Substitutions in a minibinder against an actinomycete cupin

The starting design is a helical minibinder of 86 residues that lays its third helix against strands and loops of a cupin type-2 domain-containing protein from Actinomycetes.

Target sequence: MPIIRPHEAQQFAAHGSTFASYVSPRRGAKELCAWKLTVPAGQMGIAHRPSNEEVLLVLDGSLSVSLDGVVEEARAGAVIVVPAGSEVKVDGGATDSSAWVTTTPGLQATTVDGAVLSPPWAQ

Starting binder sequence: GKSVFELAREFYRENARTTPDPEEAREIYEEFLRKARAEERRLRRRGASRREIRRALKKLARQSATIMYYYGGDRELAERFKRRLD

Predicted complex (target, then binder):
Amino acid sequence: MPIIRPHEAQQFAAHGSTFASYVSPRRGAKELCAWKLTVPAGQMGIAHRPSNEEVLLVLDGSLSVSLDGVVEEARAGAVIVVPAGSEVKVDGGATDSSAWVTTTPGLQATTVDGAVLSPPWAQ
Amino acid sequence: GKSVFELAREFYRENARTTPDPEEAREIYEEFLRKARAEERRLRRRGASRREIRRALKKLARQSATIMYYYGGDRELAERFKRRLD
């Protein structure tokens, strides 16, 4: 089915946020991976370096984004570009927020303490 | 003081009480044990000091705690454990 409805997305939860996976290798994707990220107000993210470039489009609310040490607020409509290898931390803002995230298949993340994470919504 | 293995076991037991995914937590803990024991053996064969060995094991334990938190573990518990490793 070329159209993926919200109820067909696979739901994941991690570190207080939710990830609705629409497009991933598990679902047959070859070149792209995409999910809807939902971040409760004030929810702290985990600082990490992604193995693949990521694009986040804020759909609702706002996010506080730290990218290589520079912190900025991204409101609905803003696009955040995270280069592969850059250190990124995405925290929730004053209200519940959501973003559409796109990357390439096989995304991994390395935390500041060297843990390697393989987000299940991107596999 | 307590060894890295003793501290890690205490952390795993506490985390297992509240984690939404006990099987994943157990797998993460078992992977830590495999990696830590292998690293300890490797360093002992090289003649590494007790301090060098403990430092390497602390690094692996910190990584394991981060992975457990990522998969739904308690953030405060993981951070407290990391502080105890210092």
């Amino acid at each position: 089915m070329p159209i993926i409805r919200p109820h067909e997305a696979q739901q994941f939860a991690a570190h207080g946020s939710t990830f609705a996976s629409y497009v991933s290798p598990r679902r047959g994707a070859k070149e792209l991976c995409a999910w809807k990220l939902t971040v409760p107000a004030g929810q702290m993210g985990i600082a990490h370096r992604p193995s693949n470039e990521e694009v986040l489009l804020v759909l609702d609310g706002s996010l506080s984004v730290s990218l290589d040490g520079v912190v900025e607020e991204a409101r609905a409509g803003a696009v955040i570009v995270v280069p592969a290898g850059s250190e990124v931390k995405v925290d929730g803002g004053a209200t519940d927020s959501s973003a559409w995230v796109t990357t390439t298949p096989g995304l991994q993340a390395t935390t500041v303490d060297g843990a390697v994470l393989s987000p299940p919504w991107a596999q | 003081g307590k060894s890295v293995f003793e501290l890690a076991r205490e952390f795993y037991r506490e985390n297992a009480r509240t984690t939404p995914d006990p099987e994943e937590a157990r797998e993460i803990y078992e992977e830590f044990l495999r990696k830590a024991r292998a690293e300890e053996r490797r360093l002992r064969r090289r003649g590494a000091s007790r301090r060098e060995i403990r430092r390497a094991l602390k690094k692996l334990a910190r990584q394991s705690a981060t992975i457990m938190y990522y998969y739904g573990g308690d953030r405060e518990l993981a951070e407290r454990f990391k502080r105890r490793l210092d």

Binder residues Gln63, Thr66 and Ile67 lie along the target's Thr111–Leu117 segment, while Tyr69 and Tyr70 meet target His15 and Ile46. The following loop and helix 4 add further contacts. All structures and effects on binding are computed, not measured. Each step modifies the working design, the best binder so far.

1. Lys82→Leu removes a salt bridge between helix 4 and target Asp113. Predicted binding is reduced, and the variant cannot be placed reliably on the target. Losing the charge pair may contribute, as may putting a hydrophobic side chain near a carboxylate.

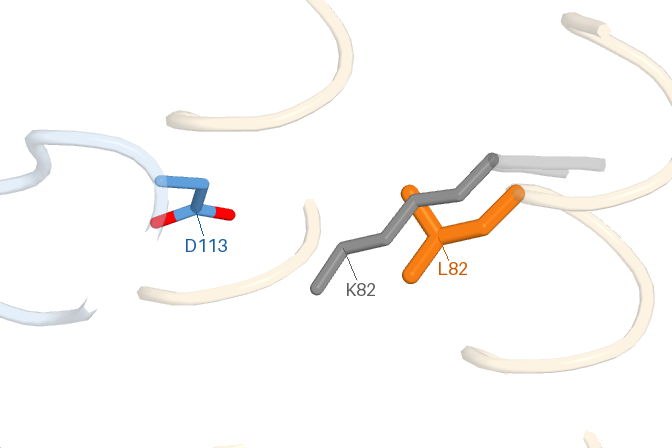
Lys82→Leu, with the old side chain in gray, the new one in orange and target Asp113 in blue. Each close-up shows one of several predicted models, with close polar atoms joined by dashes; the text follows the consensus of the predictions, so the two can differ.

2. Tyr70→Phe takes the hydroxyl off a ring lying among target His15, Ile46, Leu117, Pro119 and Trp121. The substitution is predicted to stabilize the complex and is kept. Phe70 retains these contacts except Pro119 and forms a hydrogen bond between its backbone and that of His15. This largely nonpolar pocket probably suits a ring with no hydroxyl to desolvate.

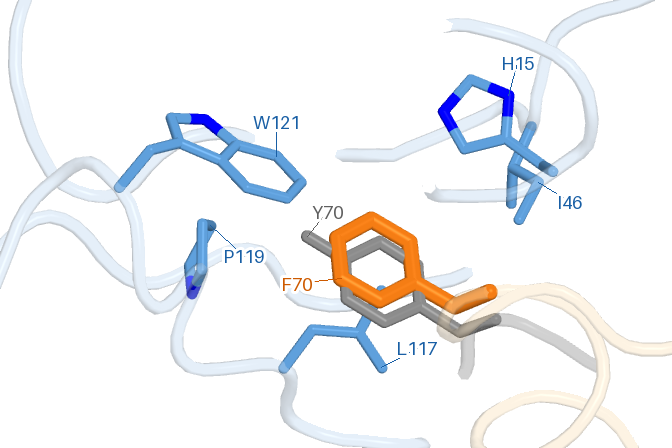
Tyr70→Phe among target His15, Ile46, Leu117, Pro119 and Trp121.

3. Pro20→Ser/Ile67→Lys changes a loop residue without lasting target contact and an isoleucine resting on target Ala115 and Leu117. The predicted effect is positive, and both are carried forward. Lys67 touches only Leu117, and binder Thr66 loses its packing against target Asp113. Lysine may offer its methylenes while keeping its charge solvated, but the contacts do not explain the gain, and neither substitution is isolated.

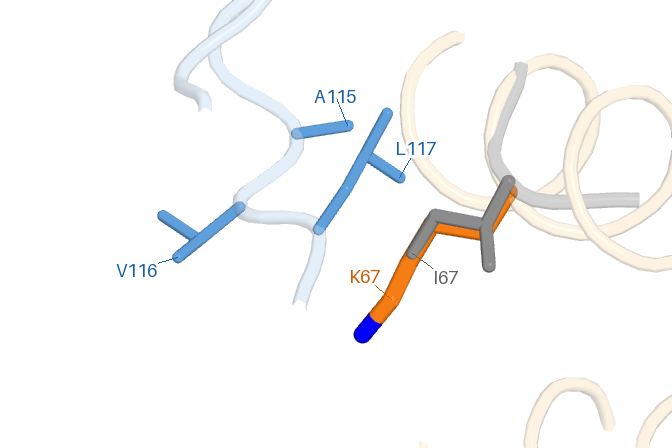
Ile67→Lys beside target Ala115, Val116 and Leu117.

4. In Gln63→Tyr/Tyr69→Asn, the outgoing glutamine hydrogen-bonds to the target's Asp113 backbone and lies against Gly114 and Ala115, while the outgoing tyrosine covers His15 and Ile46. Predicted binding is greatly reduced, with no dependable docked arrangement. A bulky ring may fit poorly in the glutamine's place, although either substitution could be responsible.

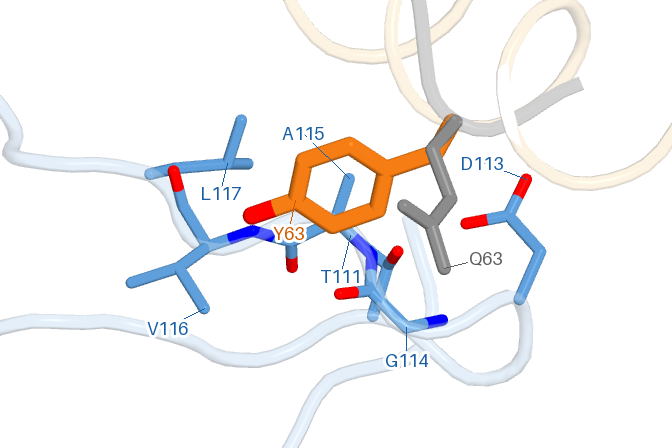
Gln63→Tyr, laid onto the earlier design's pose, near target Asp113, Gly114 and Ala115.

5. Arg17→Lys/Ala56→Glu alters positions in helices 1 and 3 that make no persistent contact with the target. Predicted binding is essentially unchanged, and the pair is not adopted. Neither new residue engages the target, which probably accounts for the neutral result.

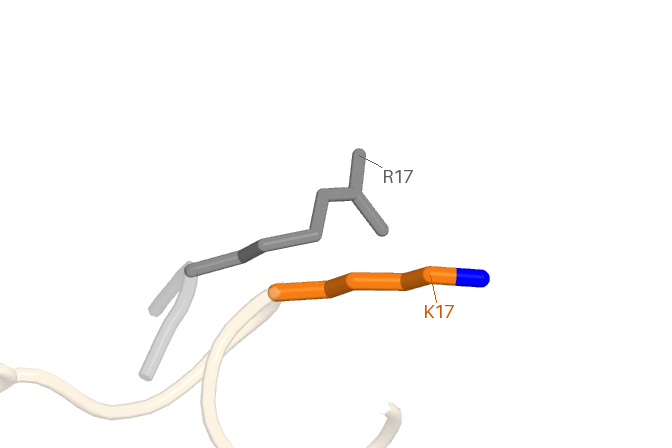
Arg17→Lys, with no target residue near enough to draw.

6. Tyr69→Asn/Tyr71→Ala replaces one tyrosine touching target His15 and Ile46 and another hydrogen-bonded to the Ser118 backbone. The pair is predicted to destabilize the complex severely. No bound position is well defined. Alanine cannot supply the side-chain hydrogen bond, but Asn69, shared with step 4, may also be costly.

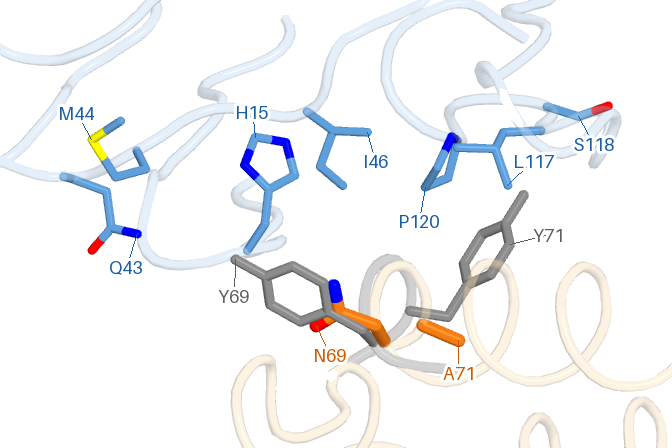
Tyr69→Asn/Tyr71→Ala near target His15, Ile46, Ser118 and Pro120.

7. Tyr69→Leu/Phe70→Ser exchanges both rings that contact target His15 and Ile46, the second also reaching Leu117, Pro119 and Trp121. The predicted effect is strongly negative, and the binder's placement becomes uncertain. Serine is probably too small and polar for the phenylalanine's pocket, though the leucine's share is unknown.

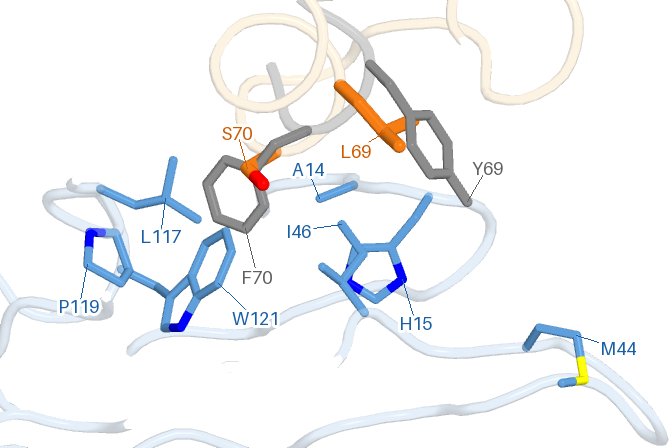
Tyr69→Leu/Phe70→Ser among target His15, Ile46, Leu117, Pro119 and Trp121.

8. Lys67→Leu/Tyr71→Phe involves the lysine on target Leu117 and the hydroxyl bonded to the Ser118 backbone. Predicted binding is reduced. Leu67 touches Ala115 and Leu117, and Phe71 meets Leu117 and Pro120, but binder Thr66 and Phe70 lose contact with Ala115 and Pro119, respectively. The added nonpolar contact apparently fails to repay the lost hydrogen bond and packing.

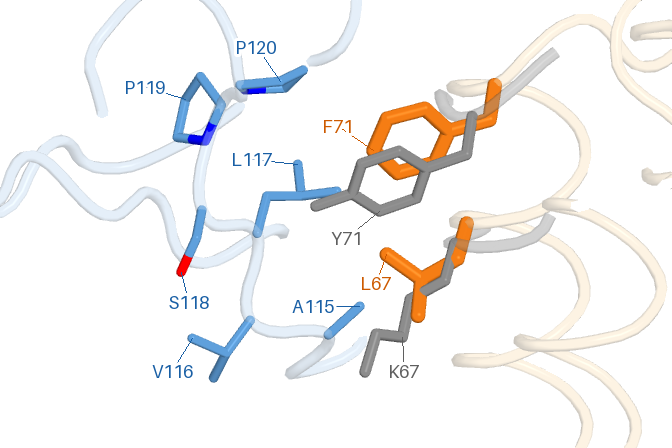
Lys67→Leu/Tyr71→Phe along target Ala115 to Pro120.

9. Glu24→Lys/Tyr69→Ser reverses a helix 2 charge that has no regular target partner and removes the ring over target His15 and Ile46. Predicted binding is improved, and both enter the working design. Ser69 hydrogen-bonds to His15. Binder Arg75 gains hydrogen bonds to the target backbone at Met44 and Gly45, while Phe70 leaves Ile46. A small polar partner may suit His15, although a contribution from Lys24 cannot be excluded.

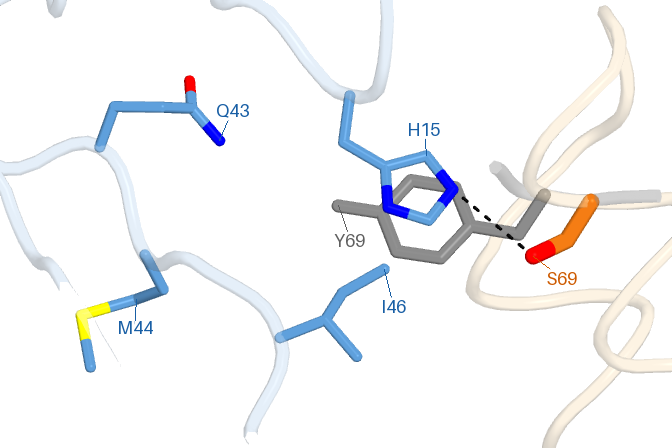
Tyr69→Ser beside target His15, Gln43, Met44 and Ile46.

10. Lys67→Ile/Arg75→Ser replaces the lysine on target Leu117 and the arginine that touches His15 and bonds to Met44 and Gly45. A large destabilization of the complex is predicted. Ile67 contacts Ala115 and Leu117, whereas Ser75 has no lasting hold on the target. Losing this helix 4 contact is a plausible cost, as is undoing part of step 3.

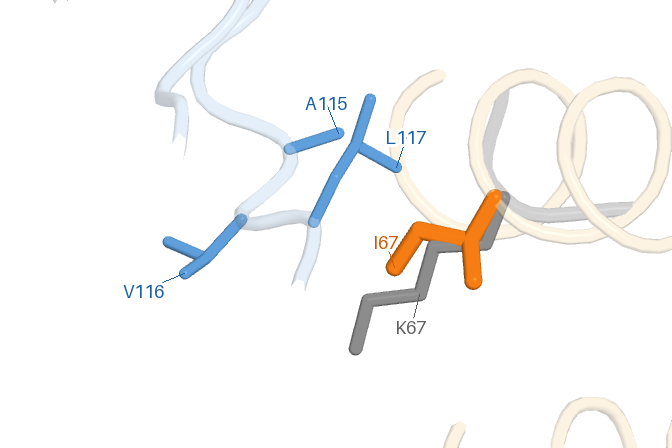
Lys67→Ile beside target Ala115, Val116 and Leu117.

11. Arg75→Leu/Lys82→Gly changes that same arginine, at target His15, Met44 and Gly45, and the lysine paired with Asp113. Together they are predicted to stabilize the complex, and both are retained. Leu75 still leans on His15, Gly82 has no consistent partner, and binder Arg62 now rests against Asp113. The arginine's hydrogen bonds and the salt bridge thus appear dispensable here, so step 1 may reflect leucine itself or the different background.

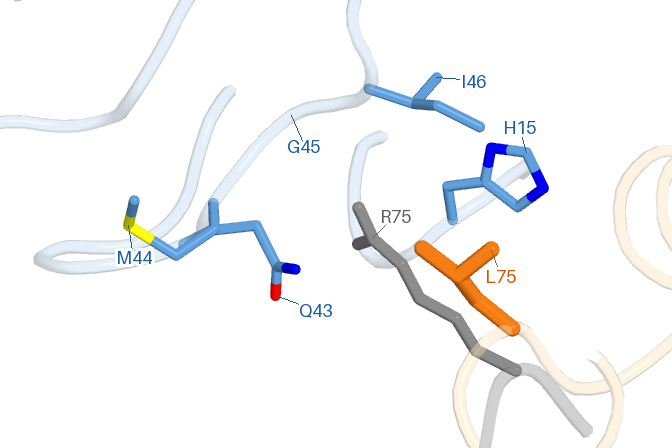
Arg75→Leu near target His15, Met44, Gly45 and Ile46.

12. Ser69→Tyr/Phe70→Tyr restores two starting residues. The serine hydrogen-bonds to target His15, as does the backbone of the phenylalanine, which contacts Ala14, His15, Leu117, Pro119 and Trp121. Predicted binding is sharply reduced. Both tyrosines reach Ile46, but the serine's bond and the Pro119 contact disappear, and binder Arg62 and Leu75 part from Asp113 and His15. The added bulk may shift the binder.

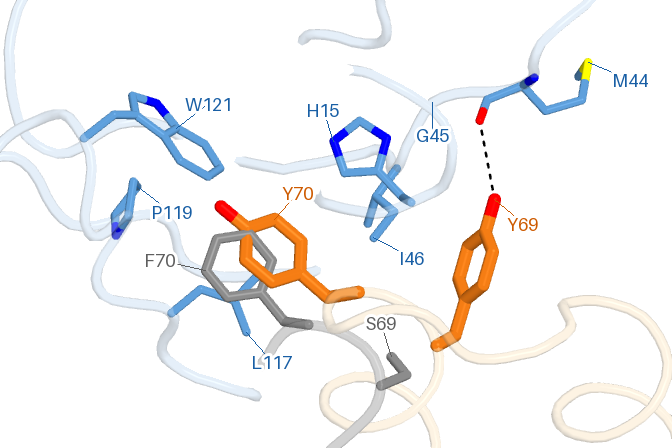
Ser69→Tyr/Phe70→Tyr among target His15, Ile46, Leu117, Pro119 and Trp121.

13. Phe70→Tyr alone adds a hydroxyl to the ring held by target Ala14, His15, Leu117, Pro119 and Trp121. The predicted effect is large and negative. Tyr70 gains Ile46 but loses Ala14 and Pro119, and neither it nor binder Ser69 hydrogen-bonds to His15. Binder Tyr71 and Leu75 pick up Pro120 and Ile46. Together with step 2, this suggests that the pocket accommodates the hydroxyl poorly, which could also suffice to explain step 12.

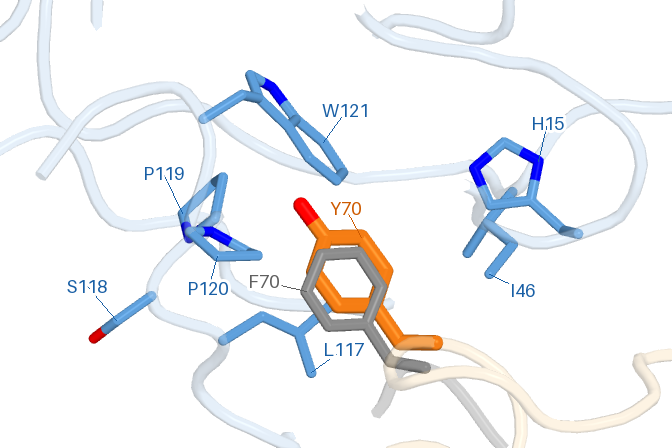
Phe70→Tyr among target His15, Ile46, Leu117, Pro119 and Trp121.

14. Arg62→Asn/Phe70→Leu shortens the residue against target Asp113 and makes the occupant of the His15 and Trp121 pocket aliphatic. This is predicted to destabilize the complex greatly, and no trustworthy pose emerges. Leucine may lack the flat surface those rings favor, but its effect cannot be separated from that of Asn62.

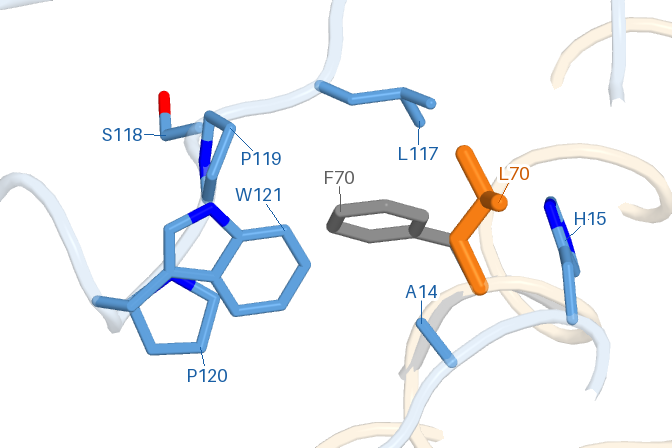
Phe70→Leu, laid onto the earlier design's pose, near target His15, Leu117, Pro119 and Trp121.

15. Ile53→Leu/Lys67→Val changes a helix 3 residue without sustained target contact and the lysine on target Leu117. Predicted binding is much reduced, leaving the bound geometry unresolved. Valine, short and β-branched, may weaken the helix, though Leu53 could also disturb the binder's fold.

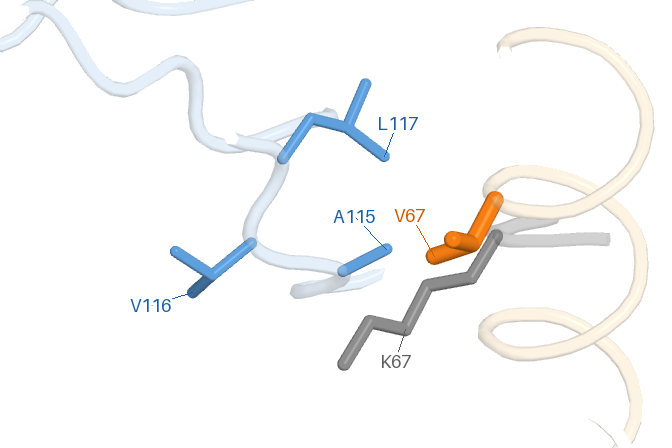
Lys67→Val beside target Ala115, Val116 and Leu117.

16. Gln63→Leu removes the amide that bonds to the target's Asp113 backbone beside Gly114 and Ala115. The substitution has a strongly negative predicted effect, and the binder finds no convincing position. Leucine is similar in size but has no polar group, which suggests that the hydrogen bond helps anchor helix 3.

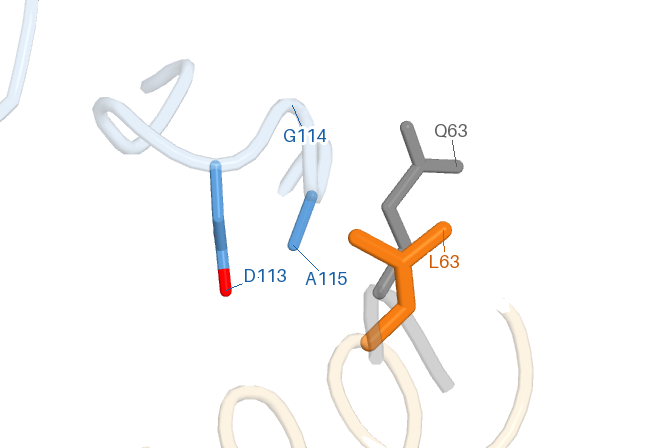
Gln63→Leu beside target Asp113, Gly114 and Ala115.

The best design overall comes from step 11 and carries Pro20→Ser/Glu24→Lys/Ile67→Lys/Tyr69→Ser/Tyr70→Phe/Arg75→Leu/Lys82→Gly. Its predicted binding is far better than the starting design's, and its interface is modelled with confidence.

Final binder sequence: GKSVFELAREFYRENARTTSDPEKAREIYEEFLRKARAEERRLRRRGASRREIRRALKKLARQSATKMSFYGGDLELAERFGRRLD

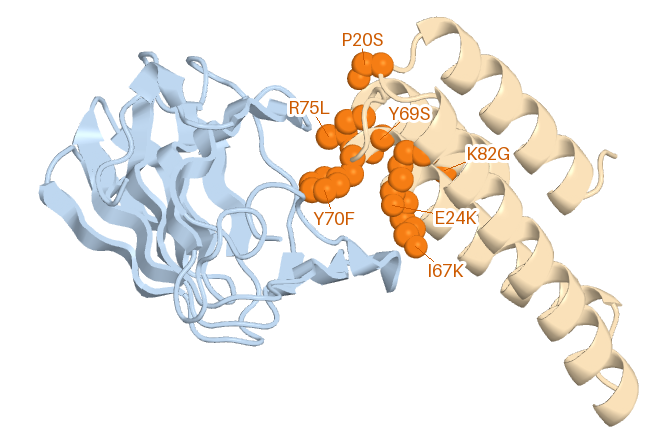
The final complex, with the target in pale blue, the binder in pale orange and side chains that differ from the start as orange spheres.

Against this target, the predictions most clearly favor two binder residues, each supported by single substitutions: phenylalanine at 70, filling the pocket of target Ala14, His15, Leu117, Pro119 and Trp121, and glutamine at 63, bonding to the Asp113 backbone. Paired substitutions lend weaker support to serine at 69 and leucine at 75 against target His15, lysine at 67 over Leu117, and tyrosine at 71 bonding to the Ser118 backbone. Binder Arg62 and the unvaried Thr66 complete the interface around target Asp113. The predictions disfavor tyrosine at 70 and leucine at 63 and, less certainly, nonaromatic residues at 70, asparagine at 69 and purely hydrophobic side chains at 67.